Editing an antibody Fv against a bacterial methionine–tRNA ligase

The target, methionine–tRNA ligase (possibly a single domain of it): MAADETQVDISEFARLDLRTGTVLEAAAVEGSDKLVVMKIDIGGEVRQIVASIRASYAPESLAGKKTVVLANLKKALIRGVESHGMILAAGSPEGIVLLRPESDIDSGVRIR

The starting Fv, heavy and light chains: VH: QVQLVQSGAEVKKPGASVKVSCKASGYDSTVYTAVWVRQAPGQGLEWMGDLYYDSGVTFYSENFKGRVTMTRDTSTSTVYMELSSLRSEDTAVYYCARQEYQEPEWEHWGQGTLVTVSS VL: DIQMTQSPSSLSASVGDRVTITCQASQDIGYELSWYQQKPGKAPKLLIYYTKRLEDGVPSRFSGSGSGQDYTLTISSLQPEDFATYYCLQLYRRPHTFGQGTKLEIK

Modelled complex:
Amino acid sequence: MAADETQVDISEFARLDLRTGTVLEAAAVEGSDKLVVMKIDIGGEVRQIVASIRASYAPESLAGKKTVVLANLKKALIRGVESHGMILAAGSPEGIVLLRPESDIDSGVRIR
Amino acid sequence: QVQLVQSGAEVKKPGASVKVSCKASGYDSTVYTAVWVRQAPGQGLEWMGDLYYDSGVTFYSENFKGRVTMTRDTSTSTVYMELSSLRSEDTAVYYCARQEYQEPEWEHWGQGTLVTVSS
Amino acid sequence: DIQMTQSPSSLSASVGDRVTITCQASQDIGYELSWYQQKPGKAPKLLIYYTKRLEDGVPSRFSGSGSGQDYTLTISSLQPEDFATYYCLQLYRRPHTFGQGTKLEIK
């Protein structure tokens, strides 16, 4: 059986609430060498979001960074820490790379 | 550190079913993928399927279609793999493993459960 | 389905040798290739993920490389504890598939 290459409709993509965000603060998750917990401004609302990016991003380097956030992801617990939303990143042999707006832009702008 | 502890060895007759458990300890997470892999004596590793822990959604290898069921009990942090209509060639060590949230690898493995199917 | 072909199937080597094991995928797997070590009676142990990222606690004599369909595990100076069976695994698409394994034996 070949790999799953199922195509999606544009209406399926439209269900994702993708926005720009700004990291306000970040910290390591206790007991994890991979997880960072962040407070992220997504446009008039601040979200707590956990991400497995510590291998490439020290927590102290994250404040002020622009991000791409999936805002309508269900809440989850990750190593006992609540996470509401997801930041987008790409993995590679060299490390993890966050996706961000190419140019400066306000937080909370909808991504289409 | 997450530890995955599997249920003990089982001896079964052909045609029976077996249900192997895999209990996680060490921390509280609601999102991860539980993975089941088996290894027949002297043979390589074979992916059987996986389960998204938070939703219960499963994906199964076609090699076990109709015979494997994977479930979880969130109240006990336990996942299960049940294989039905057992045959002698199902004799193997069955492993659970975990793919953690946003990680591309299966870092944590259970100790394995030997299932022996003999007439 | 993506087939993973390991080479060689078995290998005899001495302590101190440089060992190379290859894994060829039947299609491009986008660097989503992991290497596992397995000793008799034990669960597989992750060595390398995403082609070349070393798992914490794995000695630096292990390294990985590759792209596309062709991937390599290298042990730069073989130690007594490295005699085991090695597997590659692709995580690019379901069904996830292992190579058939490479048994590394002491000469």

Numbering is sequential along each chain, and binder residues are labeled heavy or light. All structures and outcomes here were computed, and none was tested by experiment.

At the start, heavy CDR-H1 lay along target A76 to G80, CDR-H3 reached target K34, S52 and I78, and light CDR-L2 covered target G91 to E94. Each variant was compared with its parent, the best design up to that point.

1. Introducing Y to H at heavy position 27 gave no real shift in predicted binding. This CDR-H1 tyrosine had rested against target R79. Histidine kept that contact and added a hydrogen bond, apparently to little benefit, and the parent stayed.

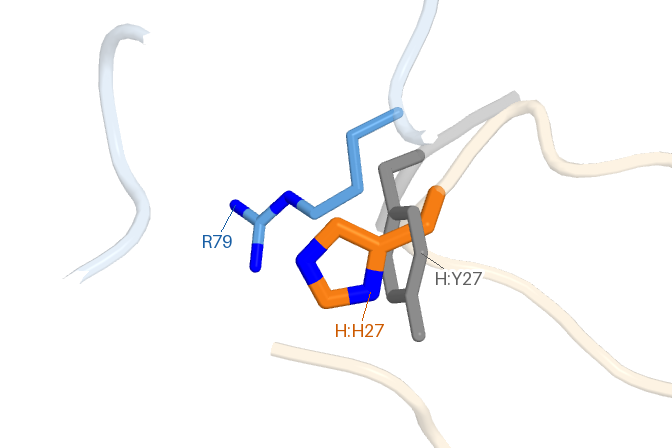
Heavy Y to H at position 27 beside target R79, with the old side chain gray, the new one orange and the target blue. Only one of the repeated predictions is pictured each time, with dashes for its possible hydrogen bonds; a bond that most other predictions lack is treated as absent in the text.

2. The edit modeled here was Q to L at heavy position 102, and it appeared to impair binding greatly. In CDR-H3, glutamine had hydrogen-bonded to the backbone of target S52. Leucine, with no polar tip, leaned on target M86 instead, and heavy T30 stopped packing against target L77. The hydrophobic contact seemed a poor substitute, and the edit was dropped.

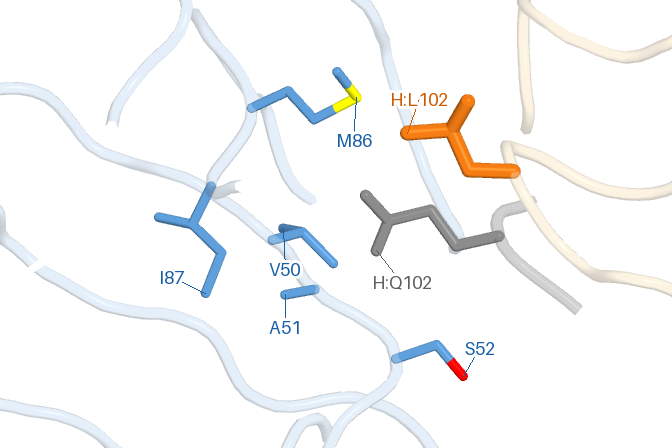
Heavy Q to L at position 102, with target S52, M86 and I87.

3. After Y to F at heavy position 27, the binder was predicted to hold the target more tightly than the parent did. Without the hydroxyl, the ring only grazed target R79, while neighboring heavy D28 gained contact with target G80. The loop may have settled better as a whole. This variant became the parent.

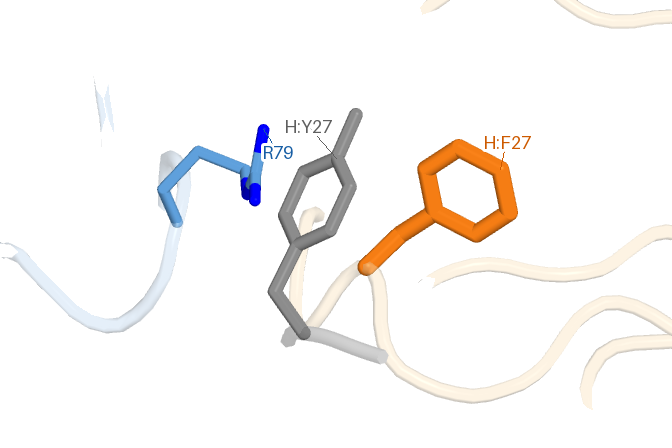
Heavy Y to F at position 27, with target R79.

4. The variant with heavy G to Y at position 26, F to Y at position 59 and E to Y at position 103 looked like a worse binder in the model. Heavy Y103 gave up the glutamate's salt bridge to target K34, lying against target K34, S52 and I96 and bonding to the S52 backbone. Neither other tyrosine held the target. Heavy E100 gained a salt bridge to target R79, and heavy D28 shifted its packing from target G80 to R79. No single cause could be isolated, and the parent stayed.

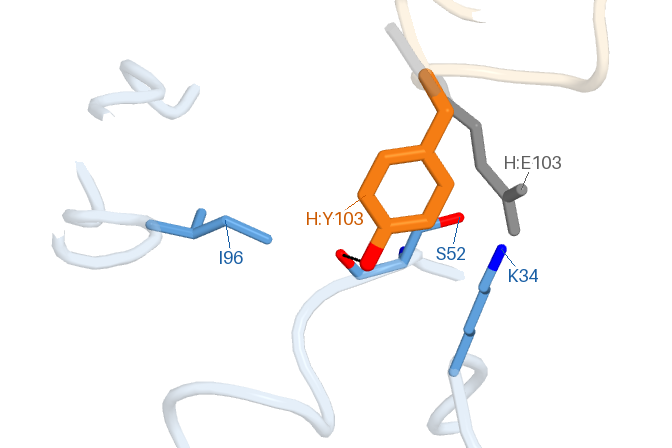
Heavy E to Y at position 103, with target K34, S52 and I96.

5. For heavy D to L at position 28, heavy E to D at position 103 and light D to R at position 56, the expected effect on affinity was beneficial. Heavy L28 kept the backbone hydrogen bonds to target R79 and G80 and now packed against both. The shorter heavy D103 still paired with target K34 and S52. In CDR-L2, light D56 had sat near a like charge, target D33, and arginine turned that into a salt bridge. Each edit may have contributed, and all were carried forward.

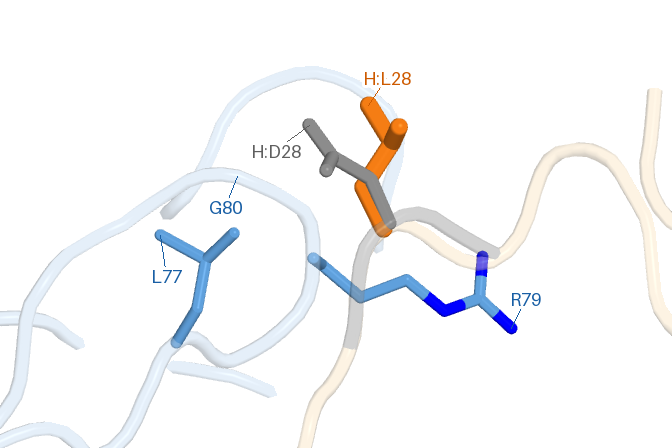
Heavy D to L at position 28, with target L77, R79 and G80.

6. What heavy L to I at position 28, heavy Q to T at position 102 and light T to V at position 51 did to predicted binding was weaken it sharply. Heavy I28 lost the backbone bond to target R79, and heavy T102, perhaps too short, made none to target S52. Light V51 touched target P93 as threonine had. Contacts with target I78 and K34 also thinned. The set was discarded.

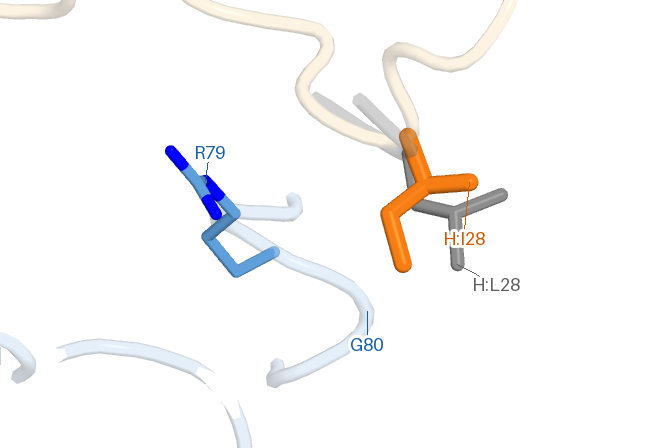
Heavy L to I at position 28, with target R79 and G80.

7. Introducing G to I at light position 30 left predicted binding about where it was. Neither residue made lasting contact from this spot in CDR-L1, so the extra bulk probably had nothing to engage. The parent stayed.

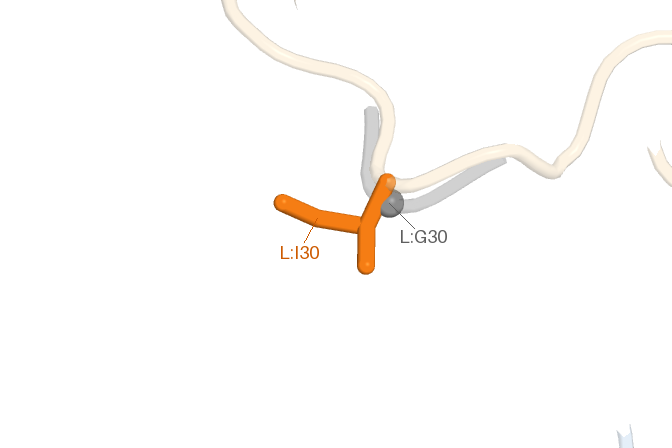
Light G to I at position 30, with no target residue near enough to draw.

8. Modeled next were heavy F to I at position 27, heavy Y to E at position 52 and light R to K at position 53, which appeared to impair binding. Heavy I27 packed against target R79 while heavy L28 ceased to, and light K53 only brushed target P93, where arginine had rested. Heavy position 52, in CDR-H2, remained out of contact. Looser packing may have contributed, and none of the edits was kept.

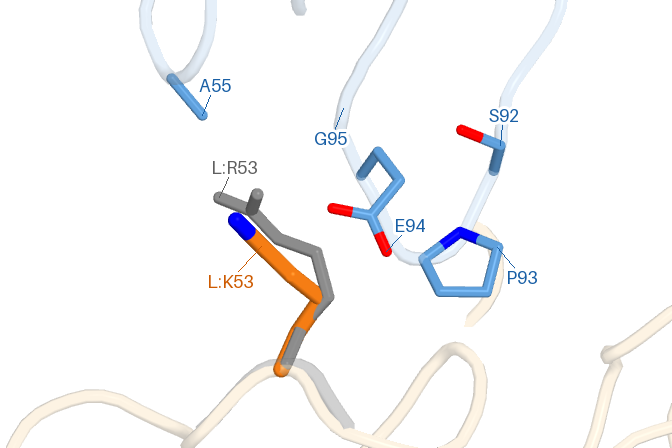
Light R to K at position 53, with target S92, P93, E94 and G95.

9. After heavy L to I at position 28, heavy Q to F at position 102 and light L to V at position 91, the predicted hold was far looser than the parent's. Heavy I28 kept its backbone bonds but lost its packing. Heavy F102 traded the bond to target S52 for contact with target M86, and heavy D103 lost its salt bridge to target K34. Light position 91, in CDR-L3, stayed clear of the target. The parent was retained.

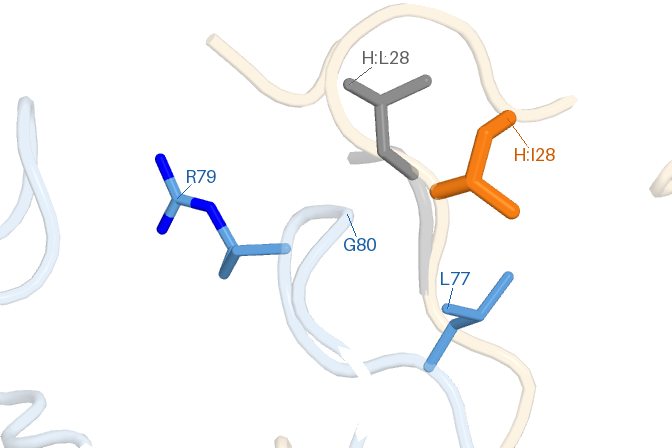
Heavy L to I at position 28, with target L77, R79 and G80.

10. The variant with heavy H to D at position 108, light R to H at position 56 and light L to F at position 91 looked like a much worse binder in the model. Histidine, usually uncharged, offered target D33 a hydrogen bond in place of the salt bridge. Heavy D108 and light F91 made no stable contact, and heavy R98 came near the like-charged target R79. Poorer charge matching was a plausible cause, and the set was dropped.

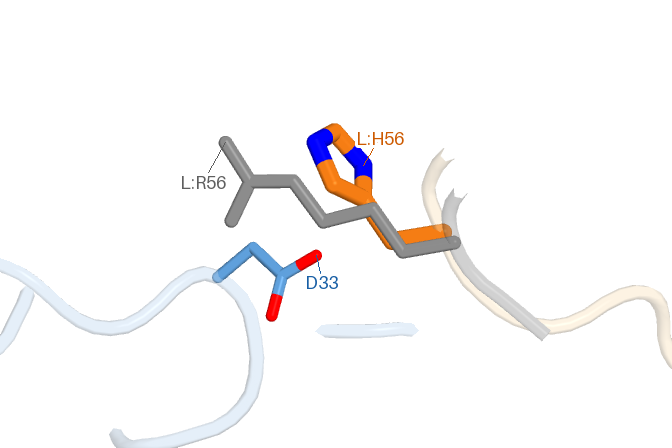
Light R to H at position 56, with target D33.

11. For heavy T to I at position 30, light R to F at position 56 and light L to Y at position 91, the expected effect on affinity was strongly detrimental. Heavy T30 had bonded to the backbone of target L77 through both its own backbone and its hydroxyl. Isoleucine made neither bond, and those from heavy L28 and S29 vanished too, suggesting that CDR-H1 had lifted away. Light F56 could not form the salt bridge to target D33, and light Y91 held nothing. The parent stayed.

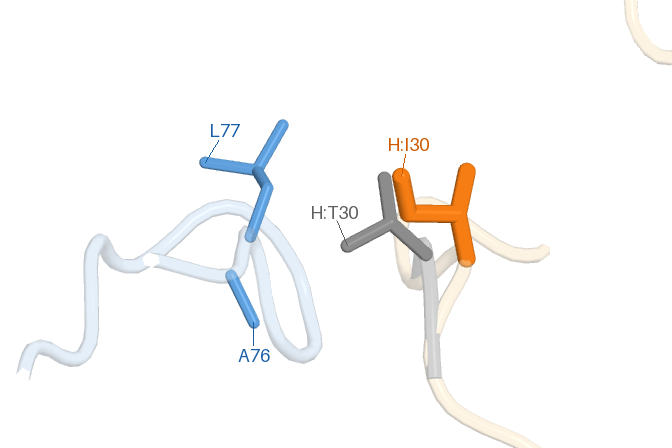
Heavy T to I at position 30, with target A76 and L77.

12. What heavy S to Y at position 29, T to L at position 30 and Y to Q at position 101 did to predicted binding was weaken it severely. The model could not place this variant reliably, so its contacts were unknown. The edits removed two small side chains that had bonded to the backbone of target R79 and L77, plus the ring lying on target I78. None was kept.

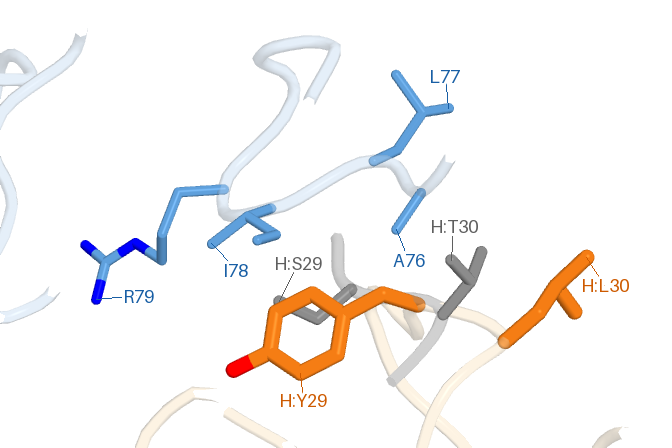
Heavy S to Y at position 29 and T to L at position 30, with target A76, L77, I78 and R79.

13. Introducing S to F at heavy position 29 brought a steep decline in predicted binding. Serine's hydrogen bond to the backbone of target R79 gave way to ring packing, and heavy L28 lost its own packing there. This lone edit suggested that the position suited a small polar side chain, and serine stayed.

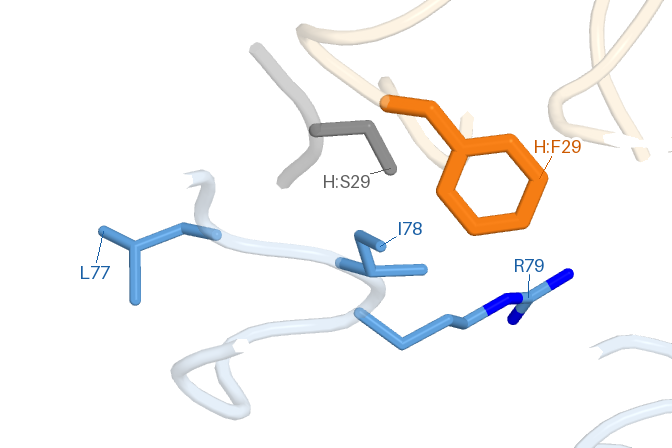
Heavy S to F at position 29, with target L77, I78 and R79.

14. The edits modeled here were heavy Q to F at position 99, heavy D to Y at position 103 and light E to M at position 32, and they appeared to impair binding greatly. Heavy Y103 lost the bonds to target K34 and S52 and only skimmed target A89. The other two positions had no firm contact before or after. Tyrosine at heavy position 103 had again accompanied a decline, though never alone. The set was discarded.

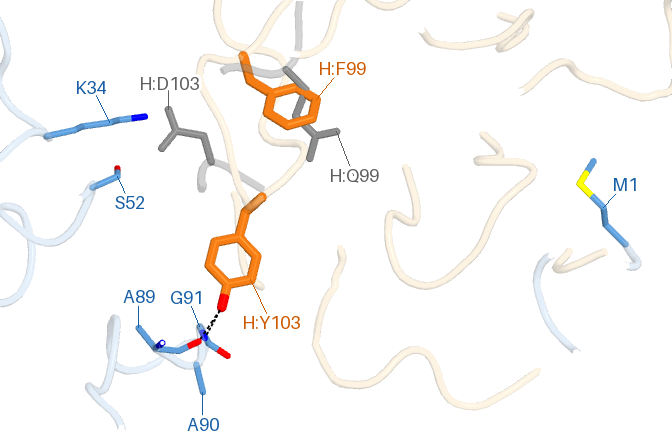
Heavy D to Y at position 103 and Q to F at position 99, with target K34, S52 and A89.

15. After L to M at light position 91, the predicted hold was about as tight as the parent's. Methionine just brushed target A2, where leucine had made no contact, which was probably too little to matter. The parent stayed.

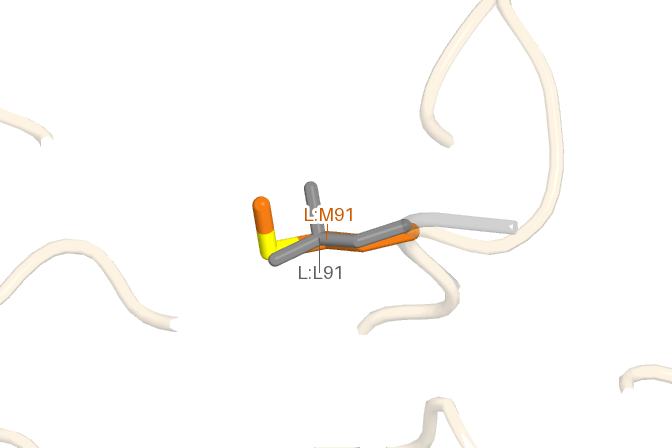
Light L to M at position 91, with no target residue near enough to draw.

16. The variant with heavy L to A at position 28, Y to Q at position 52 and Q to Y at position 102 looked like a far worse binder in the model. Its placement was too uncertain for contacts to be read. It lacked the leucine that had covered target R79 and G80 and the glutamine that had bonded to target S52, and it was dropped.

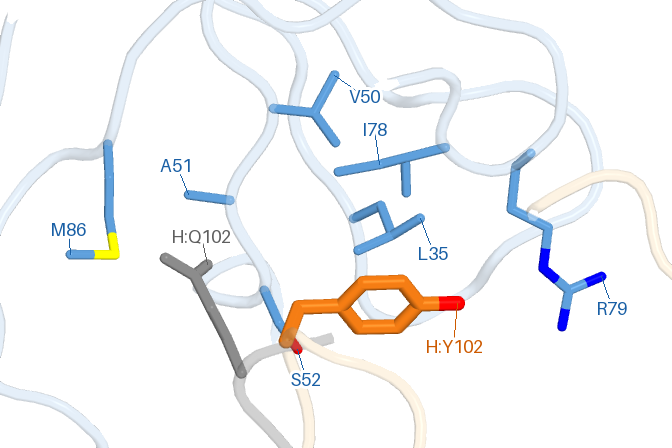
Heavy Q to Y at position 102, with target A51, S52, I78 and M86.

17. For Q to F at heavy position 102, the expected effect on affinity was strongly detrimental. The ring lay against target S52 but could not hydrogen-bond to its backbone. As with leucine, this suggested that packing could not replace glutamine's amide, and the parent stayed.

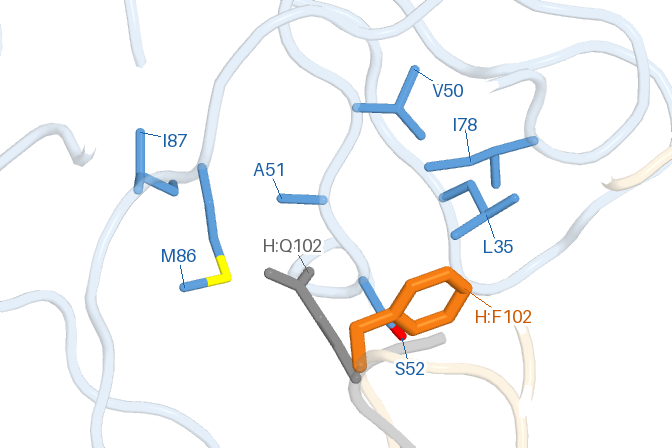
Heavy Q to F at position 102, with target S52, M86 and I87.

18. What heavy Y to F at position 52, heavy W to F at position 106 and light R to M at position 53 did to predicted binding was strengthen it. Light M53 lay against target G95, whereas arginine had touched target P93. Neither phenylalanine engaged the target, but heavy Y101 gained contact with target M86, and heavy Q102 added a bond to the backbone of target I87. CDR-H3 may have seated better, although heavy D103 lost its salt bridge to target K34 and heavy E107 neared the like-charged target D33. The credit could not be divided, and all three edits were kept.

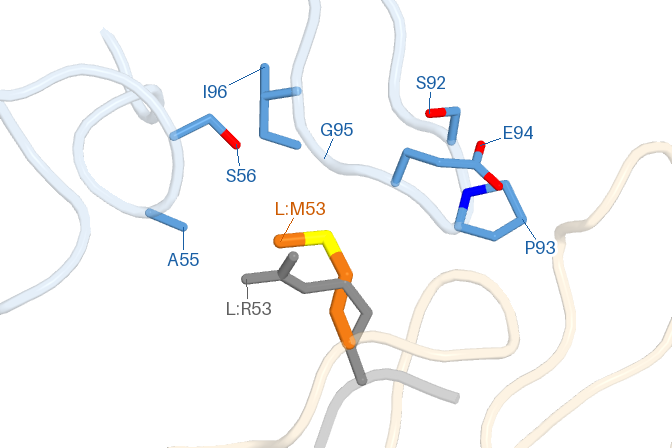
Light R to M at position 53, with target P93, G95 and I96.

That variant was the best overall, with a confidently modeled interface and far better predicted binding than the start. It carried heavy F27, L28, F52, D103 and F106, and light M53 and R56.

The final Fv: VH: QVQLVQSGAEVKKPGASVKVSCKASGFLSTVYTAVWVRQAPGQGLEWMGDLFYDSGVTFYSENFKGRVTMTRDTSTSTVYMELSSLRSEDTAVYYCARQEYQDPEFEHWGQGTLVTVSS VL: DIQMTQSPSSLSASVGDRVTITCQASQDIGYELSWYQQKPGKAPKLLIYYTKMLERGVPSRFSGSGSGQDYTLTISSLQPEDFATYYCLQLYRRPHTFGQGTKLEIK

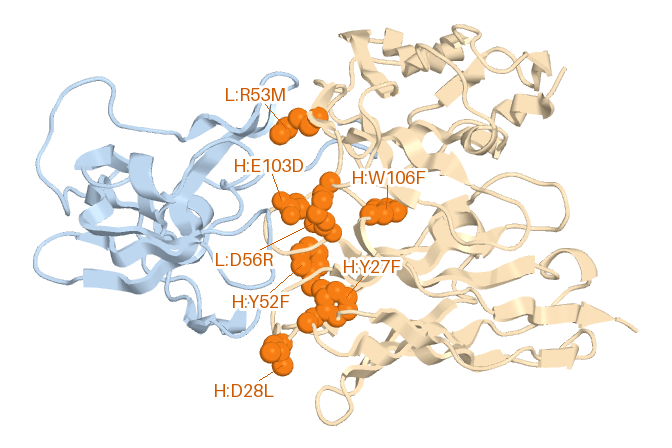
The final complex, with the target pale blue, the binder pale orange and side chains that differ from the start as orange spheres.

Against this target, the predictions favored hydrogen bonds to exposed backbone. In CDR-H1, that meant small hydroxyl side chains at heavy S29 and T30, facing target R79 and L77, alongside the backbone bonds of heavy L28. Phenylalanine was preferred at heavy position 27. In CDR-H3, the predictions favored the amide of heavy Q102 for the backbone of target S52 and I87. Nonpolar packing came from heavy L28 on target R79 and G80, heavy V31 and Y101 around target I78, and light CDR-L2, including M53, along target G91 to I96.

The favored design also matched charges, with light R56 opposite target D33, and heavy E105, heavy E107 and light E55 around target K34. It kept a small acid, heavy D103, bonded to target S52. The clearest thing to avoid was trading a backbone hydrogen bond for hydrophobic bulk, especially at heavy positions 29 and 102. Tyrosine at heavy position 103 and loss of the positive charge at light position 56 were also disfavored, though only in combination with other edits.